Changing an antibody against a YhbY family protein

The target is a YhbY family putative RNA-binding protein from Bombilactobacillus, possibly a single domain of it: MLNKQQQRFLKKRAQKLPASLQIGKNGLAVTNLEQLQQQLNNQELVKVSVLQNAIVSPIDVITAVQNFDRRILKIQAIGRVIVFYKRAPQKAKRNLSLEVDQIR

The starting antibody Fv, numbered sequentially along each chain: VH: EVKLVESGGGLGQPGGSLRLSCATSGFTFGNSQMNWARQPPGKALEWLGFIVAGTSDRTTEYSASVKGRFTISRDNSQGILYLQMNTLRAEDSATYYCARDENAAMAYWGQGTSVTVSS VL: DVLMTQTPLSLPVSLGDQASISCRFSQSSAESLVGTFVEWYLQKSGQSPKLLIYKLSNRASGVPDRFSGSGSGTDFTLKISRVEAEDLGVYYCFQGYEPPYTFGGGTKLEIK

Modelled complex:
């Protein structure tokens, strides 16, 4: 579990993010999960919108994401909007995670 | 029913190679991160590495004990996980397990396959 | 690498006792987030490991409520409120947060 200050920092940073991935009728398809993983590998923080036409719930999406890549953390879920965080595997792309690591 | 069945174990030579397979069924293999672990006789479990799910990002991580010698790969169309073991050593003698992640934990394990590396 | 140090190595009990197994995370220099991904496994003789606890305190499917996980910082505990014969075996803690992932050295729960 991220500590309280780290979680607060990430939630605050996420307020300014637009949803960059929408989960619709293909929500548990490998291609959607790969897109999320690729965005997280580059940006470390991604906001996902689960569209009304999805046959999956936000909880189903969270479970599928965590089965797909253990390193993806759920930071926030409000209604049908989910915020995920992941430390980039490539050190050169670690910007946000380096800021998070400095927070006590 | 989720099933994981390891195979390919047996007797190996120091400096030689073996390839282990983990045949899977009962779940969508391409959507699951997979792991290898081992246990030398009478000793503790050791995590060896993982491979993330998907087709385009084949990120792998390894324990220090096997990094550079072992390679994890997957065939999502056949539902098979592989462990390529090169430059075998006596300390690689162990039971080898594959494991499937669920809820960010190794919830499903195979029964294991035995590897013996003779001196 | 993150090391997980388990104590005790052997825990003799009578059936019905409360048992407590400790796992301590070692870290080199950075703030630890390992607590989010502490897992506990039971391995009975001749069997594959079985997941008991994930994400610090969540029981896996089918695990009785006499098992509980807790902890903070670098110190984590698995408790068994009333030990039964089926609980005997070797317990492992595991950190699944920062690769390479690591098991503890194991704790054998056995009859006095």
């Amino acid at each position: 579990m991220l500590n309280k200050q780290q979680q607060r920092f990430l939630k605050k940073r996420a307020q300014k993010l637009p949803a960059s991935l929408q989960i619709g009728k293909n929500g548990l398809a490998v291609t959607n999960l790969e897109q999320l993983q690729q965005q997280l590998n580059n940006q470390e923080l991604v906001k996902v919108s689960v569209l009304q036409n999805a046959i999956v719930s936000p909880i189903d999406v969270i479970t599928a994401v965590q089965n797909f890549d253990r390193r993806i953390l759920k930071i926030q879920a409000i209604g049908r909007v989910i915020v995920f965080y992941k430390r980039a595997p490539q050190k050169a792309k670690r910007n946000l995670s380096l800021e998070v690591d400095q927070i006590r | 029913e989720v099933k994981l069945v390891e195979s390919g174990g047996g007797l190996g030579q120091p400096g030689g190679s073996l390839r282990l397979s983990c045949a899977t069924s009962g779940f969508t293999f391409g959507n699951s991160q997979m792991n290898w672990a081992r246990q030398p006789p009478g000793k503790a479990l050791e995590w060896l590495g993982f491979i993330v799910a998907g087709t385009s990002d084949r990120t792998t991580e390894y324990s220090a004990s096997v990094k550079g010698r072992f390679t994890i790969s997957r065939d999502n169309s056949q539902g098979i996980l592989y462990l390529q073991m090169n430059t075998l050593r006596a300390e690689d003698s162990a039971t080898y397990y594959c494991a499937r992640d669920e809820n960010a934990a190794m919830a499903y394990w195979g029964q294991g396959t035995s590897v013996t590396v003779s001196s | 690498d993150v090391l997980m140090t388990q104590t005790p190595l052997s825990l003799p009990v009578s059936l019905g006792d409360q048992a407590s197994i400790s796992c301590r995370f070692s870290q080199s220099s950075a703030e630890s987030l390992v607590g989010t991904f502490v897992e506990w496994y039971l391995q009975k003789s001749g069997q594959s490991p079985k997941l008991l606890i994930y994400k610090l305190s969540n029981r896996a499917s089918g695990v009785p409520d006499r098992f509980s996980g807790s902890g903070s910082g670098t110190d984590f505990t698995l408790k068994i409120s009333r030990v039964e014969a089926e609980d005997l075996g070797v317990y492992y803690c595991f950190q699944g947060y920062e690769p390479p992932y690591t098991f503890g050295g194991g704790t054998k729960l056995e009859i006095k």

All structures and effects described here come from a prediction model, and real binding may differ.

True or false: heavy-chain A105W with light-chain T36V changes predicted binding very little. Heavy-chain A105 only grazes target R70, and light-chain T36 has no lasting contact. False; predicted binding deteriorates sharply. The model finds no reliable pose, perhaps because tryptophan needs far more room than alanine. The starting design remains the template, the best design so far, on which each round builds.

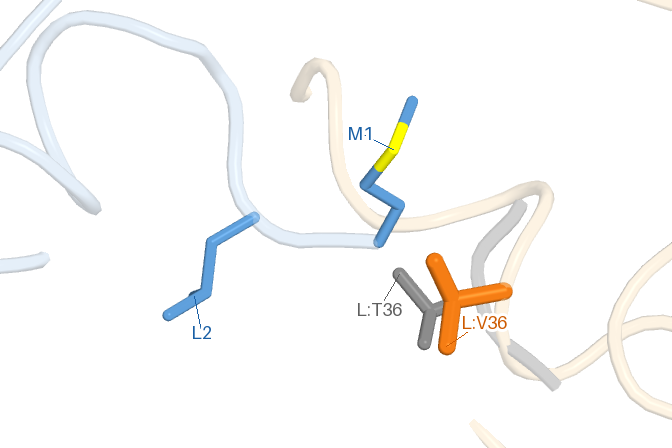
Light-chain T36V near target M1 and L2, overlaid on the template's pose, with the old side chain gray, the new one orange and target residues blue. In every panel, a dashed line is a polar contact in that particular model; a bond that most other predictions lack is treated as absent in the text.

Does heavy-chain Q33L/G54S make a weaker predicted binder? Q33 shares a backbone hydrogen bond with target N67, and both touches target R70 and bonds to its backbone; G54 brushes target V30, E34 and F68. No, a stronger one, which becomes the template. Leucine keeps the backbone bond and rests against target D69. Serine hydrogen-bonds to target E34 and touches F68, so a small hydroxyl plausibly suits this acidic spot, though the changes are not tested separately.

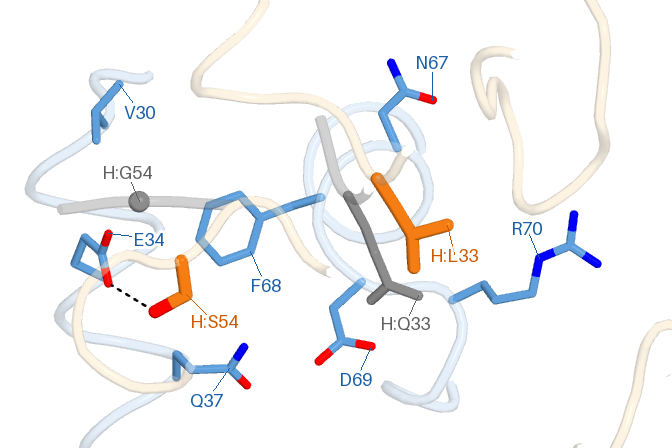
Heavy-chain Q33L/G54S with target E34, N67, F68, D69 and R70.

If the template carried heavy-chain A53G and light-chain G35R, would predicted binding get stronger? Heavy-chain A53 lies against target F68, while light-chain G35 makes no consistent contact. No, it would weaken greatly. No dependable pose emerges. Losing a methyl group beside the aromatic ring, or replacing a flexible glycine with bulky arginine, could be responsible.

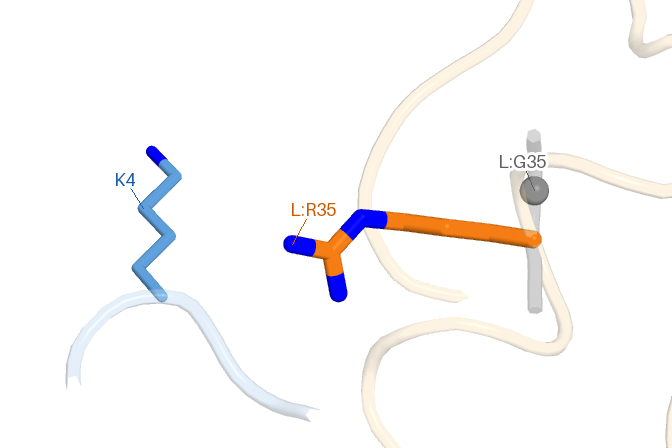
Light-chain G35R near target K4, overlaid on the template's pose.

Would light-chain S32G/Y101W likely compromise the hold on the target? S32 skims target L2 and N3, and Y101 leans on target R70. Unlikely; the predicted hold tightens, and both changes enter the template. Glycine forms a backbone hydrogen bond with target M1, as light-chain T36 also gains a bond to that residue's backbone, and tryptophan stays against R70. Glycine may let the loop fit the target's N-terminus, while the broader ring may suit arginine's flat, charged end.

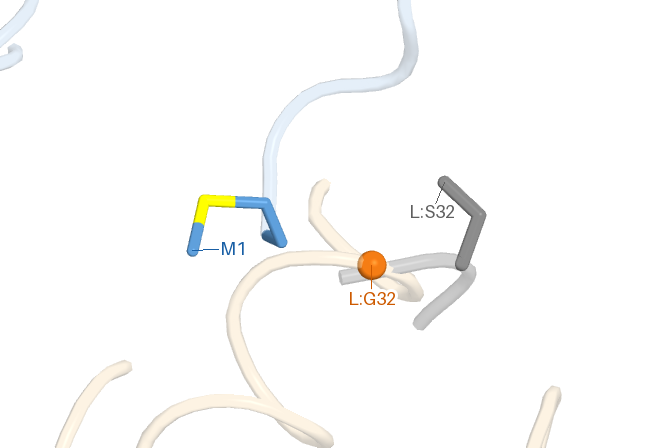
Light-chain S32G beside target M1, with the earlier binder overlaid on the new pose.

Any predicted binding penalty from heavy-chain N31I/A53G? N31 sits against target V30 and L33, and A53 against target F68. Yes, a penalty, so the template stands. Isoleucine reaches the same two residues, but glycine scarcely meets F68, and heavy-chain S56 loses a hydrogen bond to target Q37. A53G has now appeared in two weaker variants, suggesting that the methyl group fills useful space.

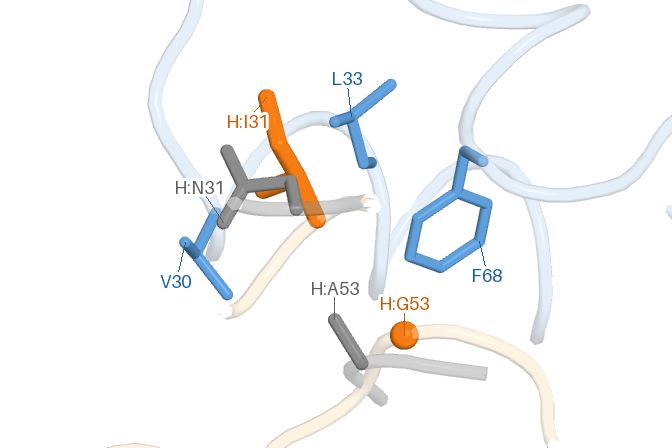
Heavy-chain N31I/A53G with target V30, L33 and F68.

True or false: heavy-chain N31M/E102Y changes predicted binding very little. N31 touches target V30 and L33, and E102 hardly reaches target N67. False; predicted binding improves, and this variant becomes the template. Methionine keeps both contacts and adds a backbone hydrogen bond with target F68, while tyrosine settles against target T63 and N67. A flexible nonpolar chain probably suits the hydrophobic patch and the ring covers more surface, but their shares of the gain are unknown.

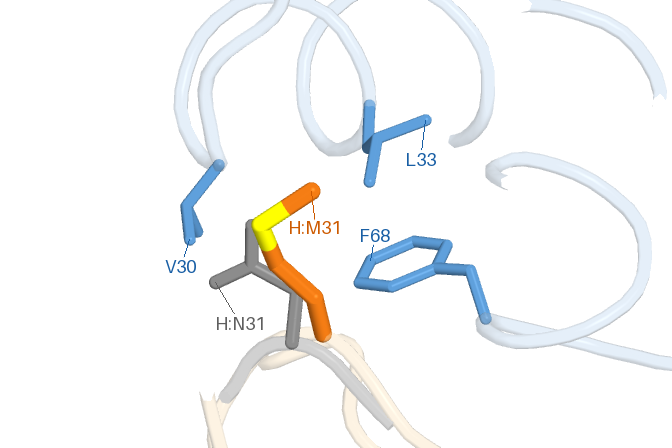
Heavy-chain N31M with target V30, L33 and F68.

Does heavy-chain L33Q with light-chain V34I make a weaker predicted binder? Heavy-chain L33 has its backbone bond with target N67; light-chain V34 has one with target L2 and touches target Q7 and L73. No, predicted binding is about unchanged, and the template stays. Both backbone bonds survive, glutamine regains its bond to the target R70 backbone, and isoleucine adds contact with L2. These positions may work largely through their backbones, accepting side chains of similar size.

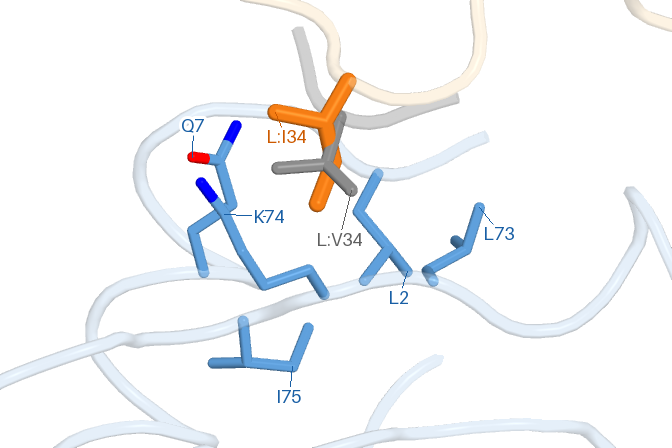
Light-chain V34I with target L2, Q7 and L73.

If the template carried heavy-chain L33Y/D101G, would predicted binding get stronger? L33 bonds to the backbone of target N67, and D101 forms a salt bridge with target R70. No, it would weaken severely. Tyrosine keeps the backbone bond, touches both target residues and hydrogen-bonds to R70, but the salt bridge disappears. The missing charge is a likely cost, and the large ring may also disturb the fit.

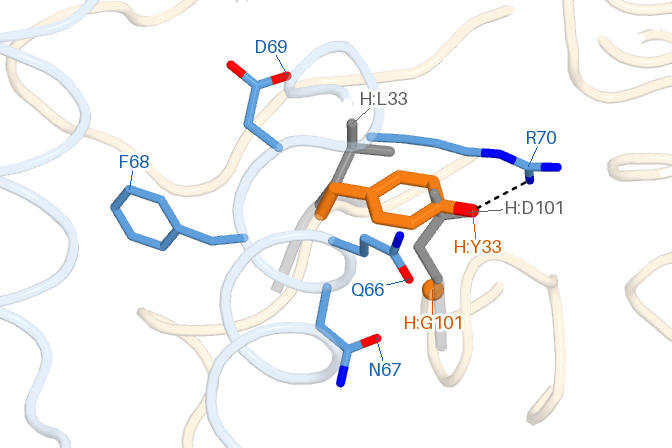
Heavy-chain L33Y/D101G with target N67 and R70.

Would heavy-chain G30E/S32L likely compromise the hold? G30 lightly touches target V30 and F68, and S32 does the same with target N67 and F68. Yes, the predicted hold loosens. Glutamate meets V30 and leucine meets N67, but heavy-chain M31 loses its backbone bond with F68. Larger neighbors may pull that residue out of position.

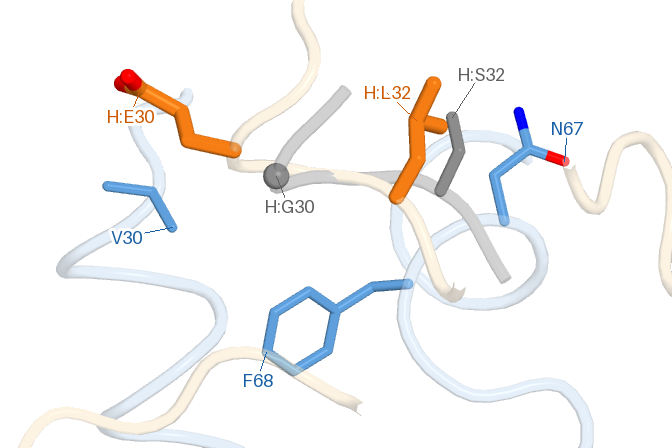
Heavy-chain G30E/S32L with target V30, N67 and F68.

Any predicted penalty from heavy-chain D57V with light-chain G32Y? Heavy-chain D57 forms salt bridges with target R71 and K86 and touches Q37 and P89, but lies near the like-charged target D69. Light-chain G32 bonds through its backbone to target Q7. None to speak of, and no bonus either, so the template is kept. The pose shifts and valine loses contact, while tyrosine touches target M1, L2, V100 and D101 and hydrogen-bonds to target M1, Y85 and D101. Gains and losses may cancel.

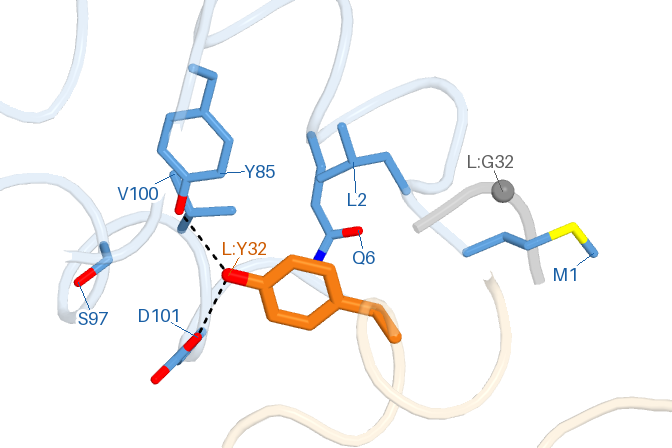
Light-chain G32Y with target M1, L2, Y85, V100 and D101, with the earlier binder overlaid on the new pose.

True or false: heavy-chain T55M/A104Y changes predicted binding very little. T55 hydrogen-bonds to target E34 through both backbone and side chain, and A104 rests on target R70. False; predicted binding deteriorates. Methionine keeps only the backbone bond. Tyrosine bonds to target Q66 and touches R70 and L73, but the pose moves and heavy-chain M31 loses its bond with target F68. The lost hydroxyl and added bulk may both matter.

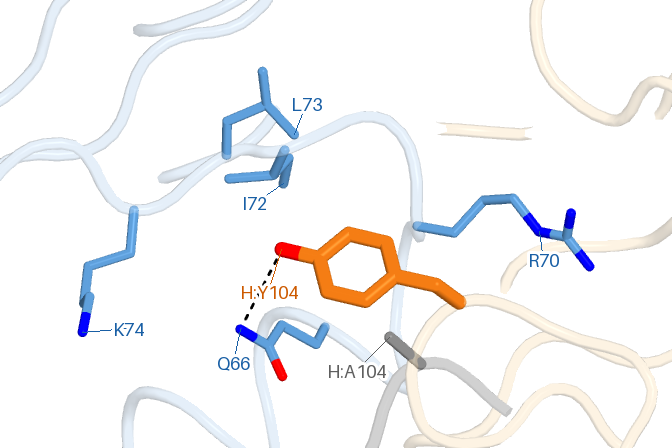
Heavy-chain A104Y with target Q66, R70 and L73.

Does heavy-chain S56P with light-chain V34I make a weaker predicted binder? Heavy-chain S56 hydrogen-bonds to target E34 and N41, and light-chain V34 meets target L2, Q7 and L73. Yes, much weaker. Neither new residue keeps a stable contact, and heavy-chain S54 also lets go of E34. Since V34I was tolerated earlier, suspicion falls on proline, which has neither a hydroxyl nor a backbone NH and stiffens the loop.

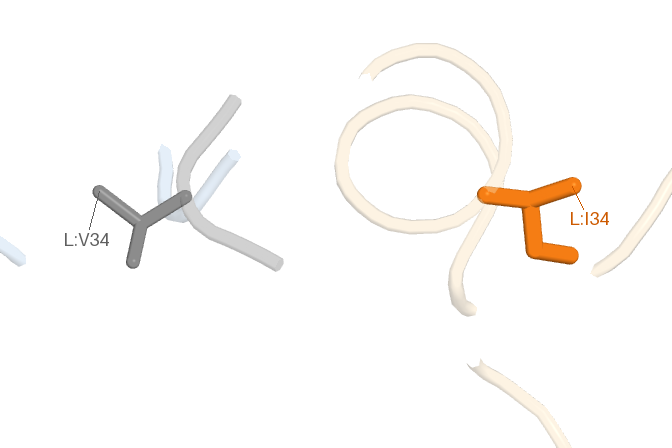
Light-chain V34I, with the earlier binder overlaid on the new pose and no target residue close enough to draw.

If the template carried heavy-chain T59S and light-chain E39L, would predicted binding get stronger? Heavy-chain T59 touches and hydrogen-bonds to target R71, and light-chain E39 forms a salt bridge with target R70. No, it would stay about the same, and the template is unchanged. Serine preserves the hydrogen bond, while leucine loses contact. That salt bridge seems dispensable, perhaps because heavy-chain D101 also pairs with R70.

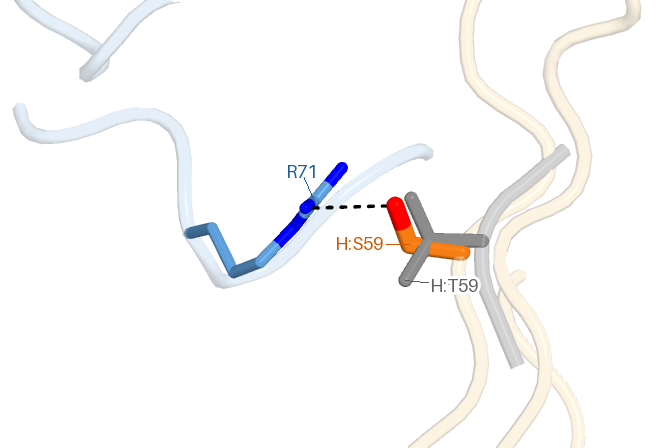
Heavy-chain T59S with target R71.

Would light-chain S29R/L33Q likely compromise the hold? S29 just reaches target M1, and L33 lies along target M1, L2 and N3. Unlikely; the predicted hold stays much the same, and so does the template. Arginine finds no regular partner, and glutamine only brushes target L2 and Q7, so these side chains probably contribute little.

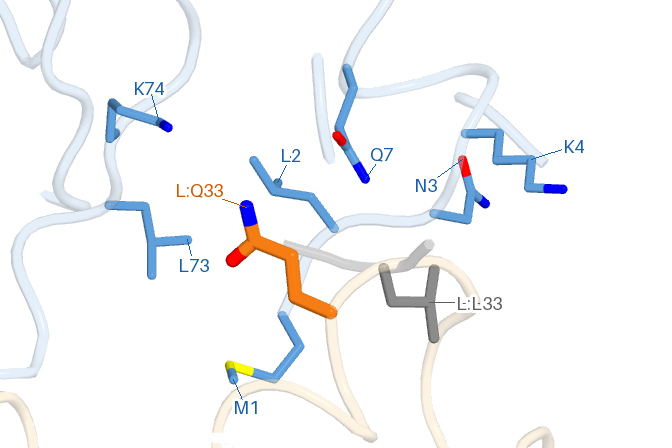
Light-chain L33Q with target M1, L2, N3 and Q7.

Any predicted penalty from heavy-chain S54E with light-chain E39D? Heavy-chain S54 bonds to target E34 and touches Q37 and F68; light-chain E39 pairs with target R70. Yes, a heavy penalty. The model cannot settle on a pose. Light-chain position 39 tolerated leucine, so the likelier cause is the new glutamate crowding and repelling target E34.

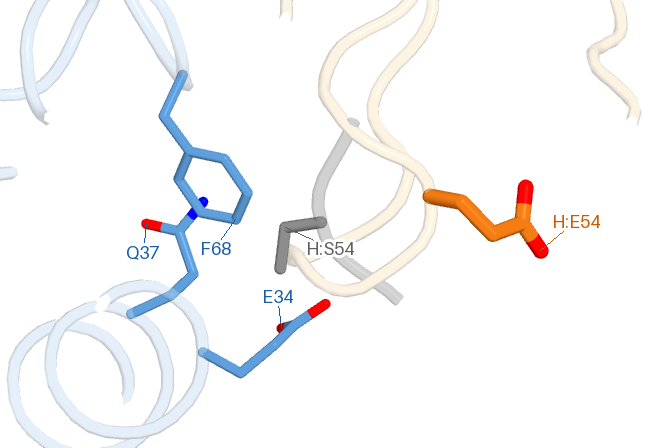
Heavy-chain S54E with target E34, Q37 and F68, overlaid on the template's pose.

True or false: heavy-chain L33Y/D57N changes predicted binding very little. L33 holds the backbone of target N67, and D57 pairs with target R71 and K86. False; predicted binding falls steeply. No trustworthy pose remains. Asparagine removes a charge, but so did valine in a variant that held up. L33Y features in two large drops, making its bulk a suspect, although it is never tested alone.

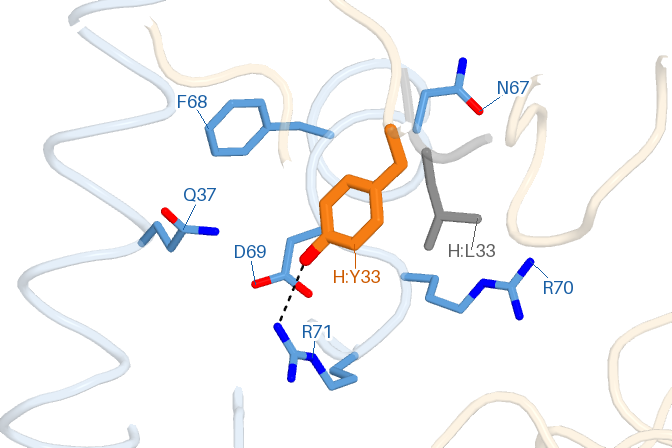
Heavy-chain L33Y with target N67, F68, D69, R70 and R71.

Does heavy-chain T55Q/R100Q make a weaker predicted binder? T55 bonds twice to target E34, and R100 makes only slight contact with target N67. Yes, weaker. At position 55 only the backbone bond remains, and position 100 loses touch with the target. The parallel with T55M suggests that threonine's hydroxyl matters, though losing arginine may contribute.

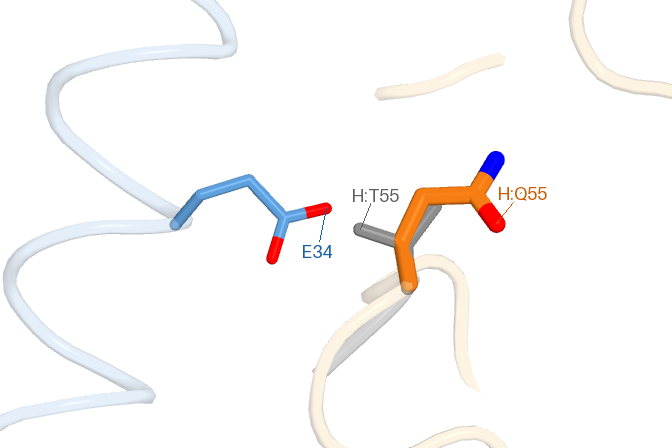
Heavy-chain T55Q with target E34.

The best design comes from the sixth round and carries heavy-chain N31M/Q33L/G54S/E102Y and light-chain S32G/Y101W. It has a confidently modelled interface and far better predicted binding than the start: VH: EVKLVESGGGLGQPGGSLRLSCATSGFTFGMSLMNWARQPPGKALEWLGFIVASTSDRTTEYSASVKGRFTISRDNSQGILYLQMNTLRAEDSATYYCARDYNAAMAYWGQGTSVTVSS VL: DVLMTQTPLSLPVSLGDQASISCRFSQSSAEGLVGTFVEWYLQKSGQSPKLLIYKLSNRASGVPDRFSGSGSGTDFTLKISRVEAEDLGVYYCFQGYEPPWTFGGGTKLEIK

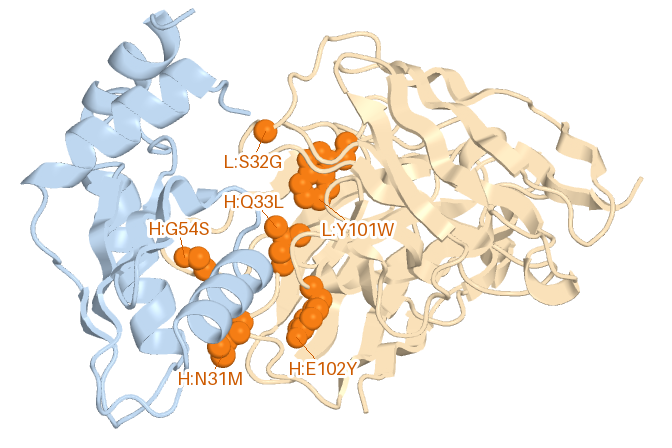
The whole final complex, with the target pale blue, the binder pale orange and side chains that differ from the start as orange spheres.

With the caution that every change was tested in a pair, the predictions favor small hydroxyl side chains at heavy-chain 54, 55 and 56 around target E34. They favor methionine at heavy-chain 31 against target V30 and L33, alanine at heavy-chain 53 against target F68, and tyrosine at heavy-chain 102 over target T63 and N67. Target R70 appears best served by aspartate at heavy-chain 101 and an aromatic ring at light-chain 101. Backbone bonds from heavy-chain 31 and 33 and light-chain 32 and 34 complete the hold.

The predictions allow more freedom at light-chain 29, 33 and 39, and serine at heavy-chain 59. They disfavor negative charge at heavy-chain 54, longer side chains at 55, proline at 56, glycine at 53 or 101, and added bulk at heavy-chain 30, 32, 33, 104 or 105, even where it brings new contacts.